# A minibinder on gamma-glutamylcyclotransferase, swap by swap

The starting design was a 74-residue minibinder set against a mostly helical patch of its target, a gamma-glutamylcyclotransferase from Pseudoalteromonadaceae. All structures and outcomes here came from a structure prediction model, not from measurement, and real binding may differ.

Target sequence: MSNKPHINFAFGSNLSTKRLFARLPQARCLGVAKLYQHRLTFNMLSTDGSAKCTIEPTSYRDDVVIGVLYGLDDEELAMLDAIEGERYDRVSIEVDSAQHGLIEAYCYIANTFIEDQLPFDWYVQHVLNGALEHTFPSEYVALIEAQTHVTDHFTERSEREWQLHRPLKKTKKA

Starting binder: SKKKKKKAEAILRLIKRMLKQMLENREEYSEEQVKLAKELQKILKEVVKAGDLEEMEKYIKYMIEKLAGIQPKN

The binder's first helix supplied most of the interface. Its Ile11, Leu14 and Ile15 gathered around the target's Met79, while Lys7, Arg13 and Arg17 paired with nearby target acids, and Met18 and Gln21 reached the target loop carrying Pro25 and Gln26. On the binder's third helix, Ile64 lay against the target's Met79 and Ile83, and Glu65 paired with the target's Arg160. Gln71, in the binder's tail, rested on the target's Leu164.

Each round was built on, and compared with, the best design so far, called the baseline.

## The Met79 patch and Arg160

Round 1 tried L14K on the first helix, where Leu14 lay against the target's Glu75, Glu76 and Met79. The swap was predicted to impair binding severely, and the baseline stayed. The model could not place the variant with confidence, so there were no new contacts to read. Although two of the neighbors were acids, this site probably called for a nonpolar group to cover the methionine and the carbon stems of the glutamates.

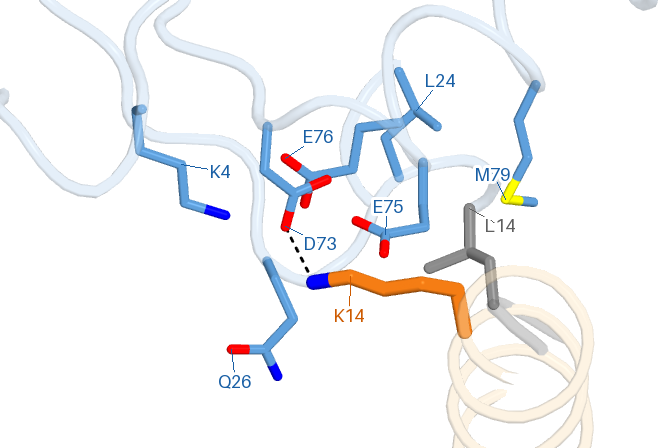
L14K near the target's Glu75, Glu76 and Met79, with the old side chain in gray, the new one in orange and target residues in blue. Only one of the repeated predictions is pictured each time, with dashes for its possible hydrogen bonds; the description keeps to bonds found in a majority of the models.

Round 2 made the swap E65K on the third helix, reversing the charge of the residue that formed a salt bridge with the target's Arg160. It came out behind in the prediction and was dropped. No reliable binding arrangement emerged. A likely cause was that an attraction to the arginine had become a repulsion.

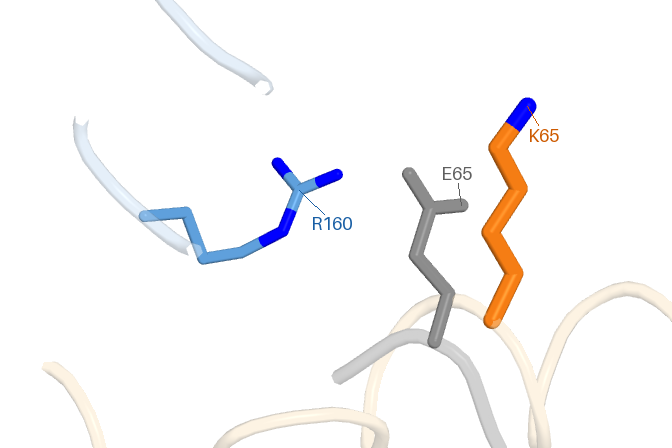
E65K beside the target's Arg160.

In round 3, I15A shortened a first-helix side chain that leaned on the target's Met79. The variant was far less likely to bind, by the model, and was set aside. Its position on the target was uncertain. Alanine suits a helix well, so the loss more plausibly came from missing hydrophobic bulk, whether against Met79 or within the binder's own fold.

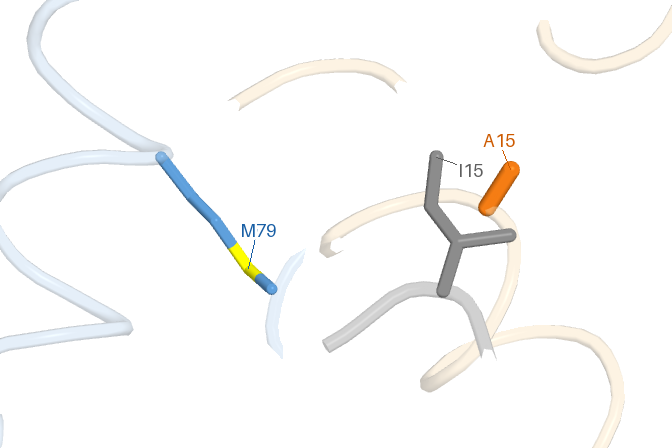
I15A next to the target's Met79.

Round 4 returned to the binder's Glu65, the partner of the target's Arg160, with E65D. This was predicted to improve binding and became the baseline. Asp65 kept the salt bridge, and elsewhere the binder's Lys7 settled against the target's Ala78. Together with round 2, the result suggested a preference for negative charge here. The shorter acid may have lost less freedom on pairing, though the contacts did not establish why it did better.

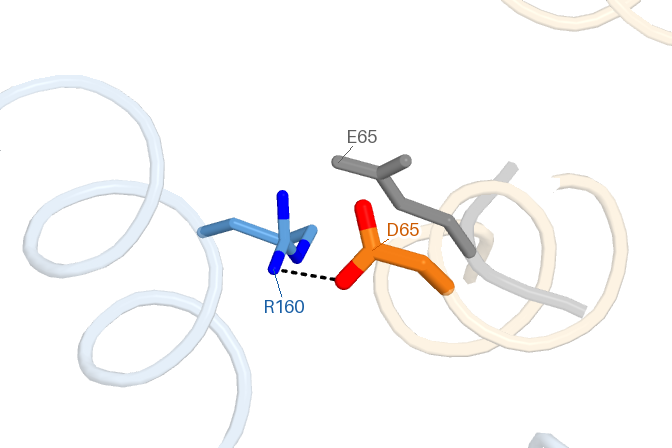
E65D and the target's Arg160.

## Along the first helix

Round 5 tested K7T. The binder's Lys7 touched the target's Ala78 and formed a salt bridge with its Asp81, but also sat near the like charge of its Arg90. The variant was inferior by the score, so lysine stayed. The model offered no dependable complex. Threonine could not supply the salt bridge and is less comfortable in a helix, and those costs probably outweighed any relief from Arg90.

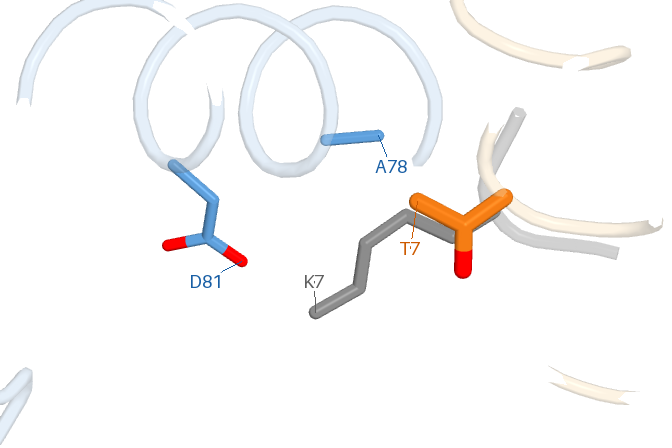
K7T with the target's Ala78 and Asp81.

Round 6 introduced L14F, putting an aromatic ring where leucine met the target's Glu75, Glu76 and Met79. It came out ahead in the prediction and was carried forward. Phe14 kept those neighbors and also reached the target's Leu24, suggesting that the ring filled the site more completely.

The surrounding contacts shifted too. The binder's Arg13 now lay along the target's Glu75, and its Arg17 gained a salt bridge to Glu76 while nearing the target's positively charged Lys4. The binder's Lys7, Ala10 and Ile15 lost their respective packing against Ala78, Glu75 and Met79.

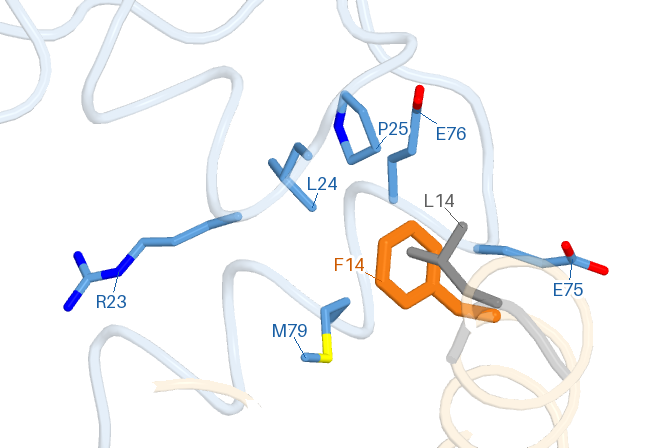
L14F among the target's Leu24, Glu75, Glu76 and Met79.

Round 7 tried M18H, one helical turn along. In this baseline, the binder's Met18 only grazed the target's Ala22 and Arg23. The variant was more likely to bind, by the model, and took over as the baseline. His18 rested against the target's Pro25, and the binder's Ile15 regained its contact with Met79. Flat rings often sit well against proline, and the compact histidine may have seated the helix better than flexible methionine did.

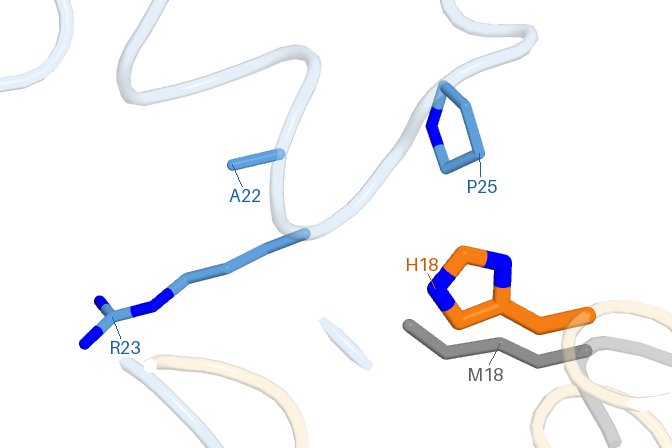
M18H near the target's Ala22, Arg23 and Pro25.

## Around Arg23, its neighboring loop and Glu75

In round 8 the swap was A68E, on the third helix, where alanine made only faint contact with the target's Arg160. It was superior by the score and was kept. Glu68 formed a salt bridge with the target's Arg23, although it also approached the target's acidic Glu161. The longer side chain apparently crossed a gap that alanine could not, gaining more than the nearby like charge cost.

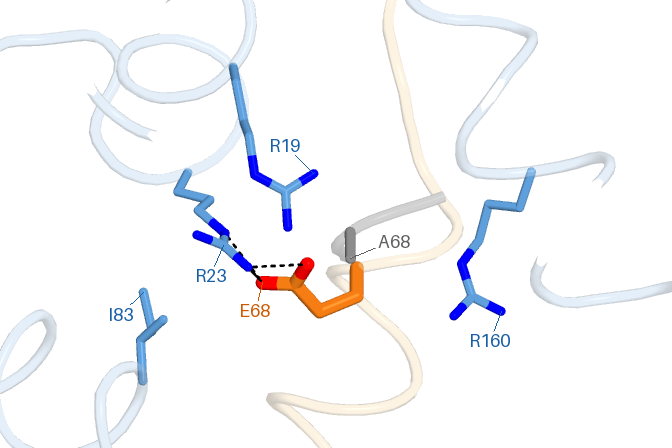
A68E with the target's Arg19, Arg23, Ile83 and Arg160.

Round 9 shortened a first-helix amide with Q21N. At this stage the binder's Gln21 just brushed the target's Pro25 and Gln26. The prediction was essentially unchanged, and the baseline kept glutamine. Asn21 had only a light contact with Gln26, so one marginal interaction seemed to have replaced another.

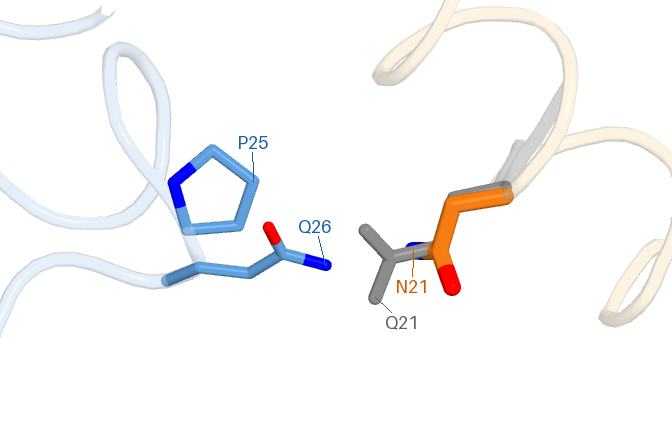
Q21N beside the target's Pro25 and Gln26.

Round 10 applied F14L, restoring leucine where the ring lay against the target's Leu24, Glu75, Glu76 and Met79. The variant came out far behind in the prediction, and Phe14 stayed. The model could no longer settle on a trustworthy placement. This agreed with round 6: nonpolar character alone seemed insufficient, and the swaps adopted since then may have depended on how the ring seated the helix.

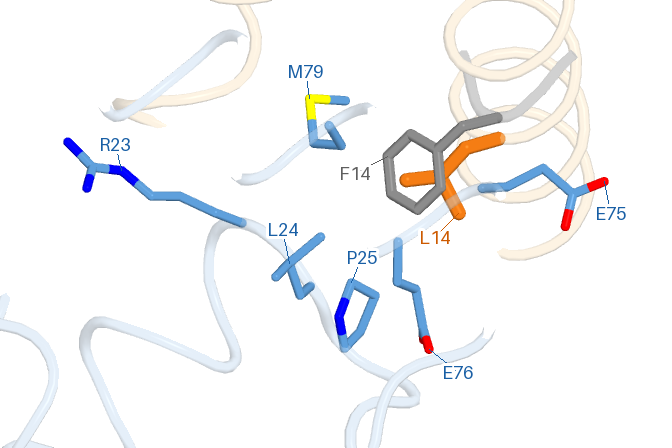
F14L among the target's Leu24, Glu75, Glu76 and Met79.

Round 11 tested A10K at a first-helix position that skimmed the target's Glu75 and Ala78. It finished about level by the score and was not adopted. Lys10 lay against Ala78 but formed no salt bridge with the nearby acids. The position appeared to have room for a long side chain without rewarding it.

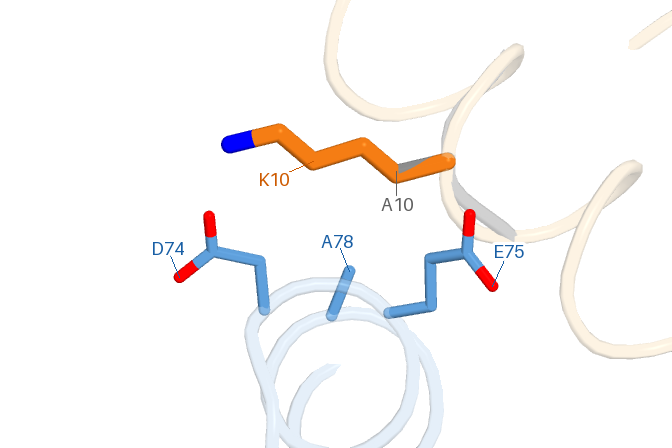
A10K near the target's Asp74, Glu75 and Ala78.

## The third helix and the tail

Round 12 combined M63F and Q71R. The binder's Met63, on the third helix, had no lasting contact with the target, and Gln71 in the tail by now only glanced off the target's Leu164. The pair was predicted to improve binding, and both entered the baseline.

Phe63 likewise found no consistent target partner, whereas Arg71 lay against Leu164, and the binder's Gln21 drew up against the target's Gln26. Arginine's long carbon stem could have covered the leucine better, and phenylalanine could have firmed up the binder itself. Neither swap was tried alone, so neither could be given the credit.

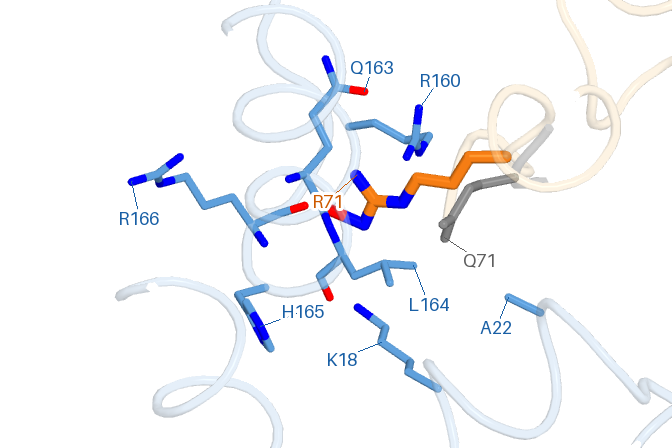
Q71R with the target's Leu164 and nearby residues, including Arg160, Gln163 and His165.

Round 13 tried E68Y. The binder's Glu68 held its salt bridge to the target's Arg23, met Arg160 through packing and a backbone hydrogen bond, and remained near Glu161. The variant was about as likely to bind as the baseline, by the model, and glutamate stayed.

The binder shifted on the target. Tyr68 hydrogen-bonded to the backbone of Arg23 and pressed against that residue, Met79 and Ile83. The binder's Phe63 reached Met79 and its Gly69 made a backbone hydrogen bond to Arg160, while its Gln21 lost both packing and a hydrogen bond with Gln26. Gains and losses seemed to cancel, implying that a large neutral side chain could stand in for the acid.

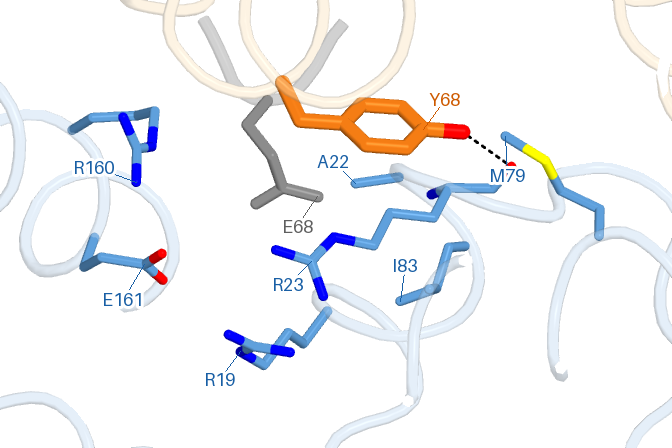
E68Y among the target's Arg23, Met79, Ile83, Arg160 and Glu161.

## The flanks of the interface and the Glu75 face

Round 14 made the swap A10G, removing the methyl group that lightly touched the target's Glu75 and Ala78. It was predicted to impair binding and was discarded. Gly10 retained only a faint contact with Glu75. Because lysine had been tolerated here, the likeliest explanation lay in the backbone: alanine and lysine both favor a helix, while glycine loosens one.

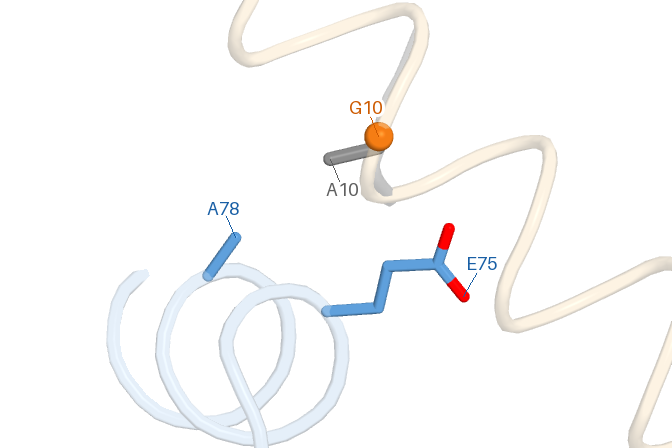
A10G beside the target's Glu75 and Ala78.

In round 15, E68A put alanine back in place of the glutamate that engaged the target's Arg23 and Arg160. The variant was inferior by the score, and the baseline held. Ala68 scarcely reached either arginine. Taken with rounds 8 and 13, this suggested that the position needed enough length to engage the target around Arg23, which both glutamate and tyrosine provided.

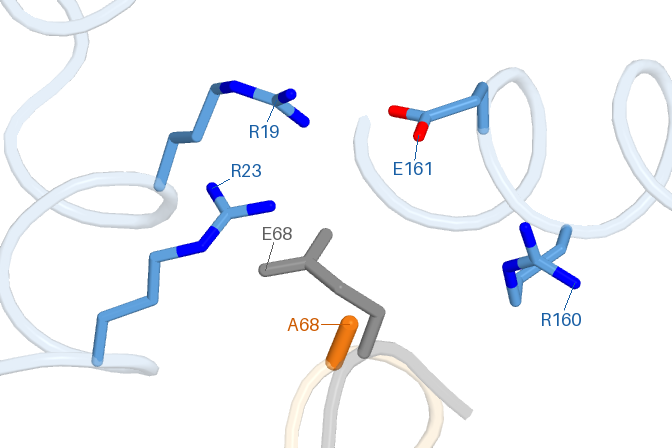
E68A with the target's Arg19, Arg23, Arg160 and Glu161.

Round 16 tested R13P in the first helix, where Arg13 lay along the target's Glu75 and formed a salt bridge with it. The design was much less likely to bind, by the model, and was not kept. Pro13 still touched Glu75 but could not pair with its charge. The binder's Lys7 lost its packing and salt bridge with the target's Asp81 and moved away from Arg90, while the binder's Phe63 and Leu67 picked up contacts with Met79 and Arg23, respectively. Proline lacks the backbone hydrogen that a helix relies on, so distortion probably compounded the missing salt bridge.

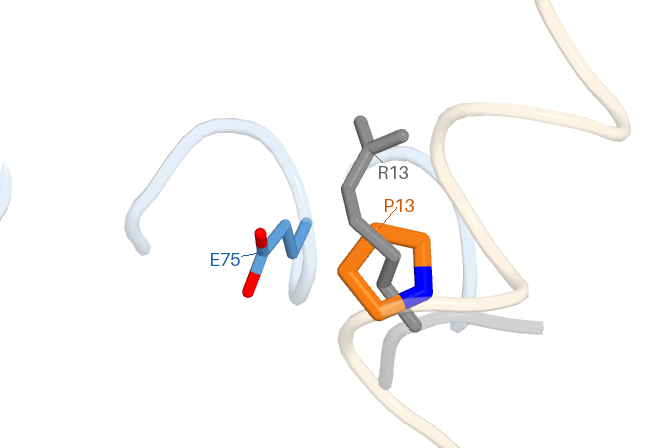
R13P next to the target's Glu75.

Round 17 introduced K73Q near the tip of the binder's tail, where lysine made glancing contact with the target's Leu168. Predicted binding hardly moved, and the baseline was retained. Gln73 had no persistent partner on the target, consistent with a position that contributed little.

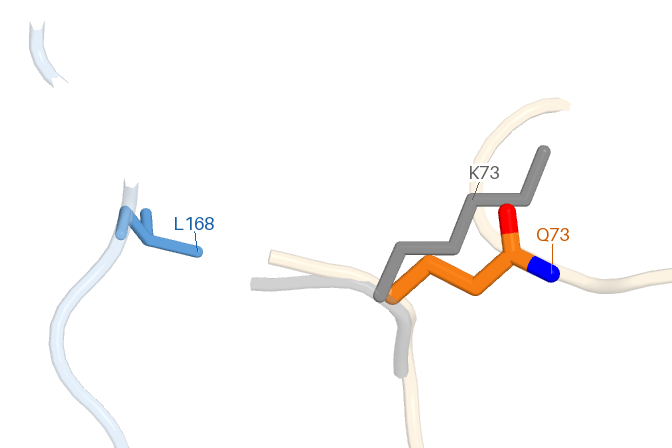
K73Q near the target's Leu168.

Round 18 paired R13Y with F14L, replacing the arginine bridged to the target's Glu75 and the ring that covered its Leu24, Glu75, Glu76 and Met79. The variant fell far behind in the prediction, and neither swap was adopted. Its placement was too uncertain to interpret. F14L alone had caused a large drop in round 10 and could have accounted for this one, leaving the effect of Tyr13 unresolved.

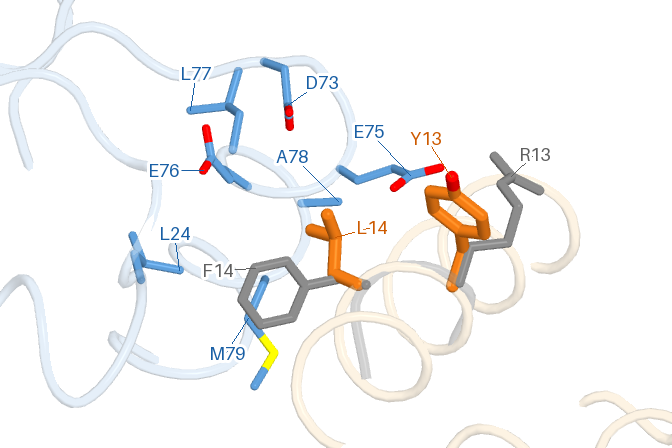
R13Y and F14L, with the variant overlaid on the earlier design's pose, near the target's Leu24, Glu75, Glu76 and Met79.

## The interface as a whole

The best design was the baseline established in round 12, carrying L14F, M18H, M63F, E65D, A68E and Q71R. It came out far ahead of the starting design in the prediction, and its interface was modelled with confidence.

Final binder: SKKKKKKAEAILRFIKRHLKQMLENREEYSEEQVKLAKELQKILKEVVKAGDLEEMEKYIKYFIDKLEGIRPKN

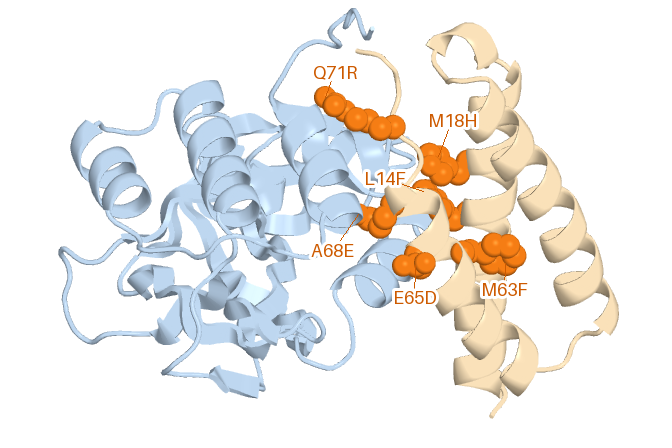
The whole final complex, with the target in pale blue, the binder in pale orange and the side chains that differ from the start as orange spheres.

Above all, the predictions favored a well-filled hydrophobic center around the target's Met79. An aromatic ring at binder position 14 extended that center to the target's Leu24, and position 15 needed nonpolar bulk. The binder's Ile11 and Ile64 also met Met79, though neither was varied. At the edge, histidine at position 18 suited the target's Pro25.

Around this center, the favored design matched the target's charges. The binder's Lys7 paired with Asp81, Arg13 with Glu75, and the untested Arg17 with Asp73, Glu75 and Glu76. On the third helix, position 68 did best with a side chain long enough to engage the target's Arg23, either glutamate or tyrosine. Aspartate was preferred at position 65, although its salt bridge to Arg160 was not among the final contacts. Phe63 and Arg71 were supported only as a pair, and the swaps tried at positions 21 and 73 made little difference.

The predictions argued against lysine or a return to leucine at binder position 14, alanine at 15 or 68, threonine at 7 and a positive charge at 65. They also disfavored glycine at 10 and proline at 13, most likely because so much of the interface depended on an intact first helix.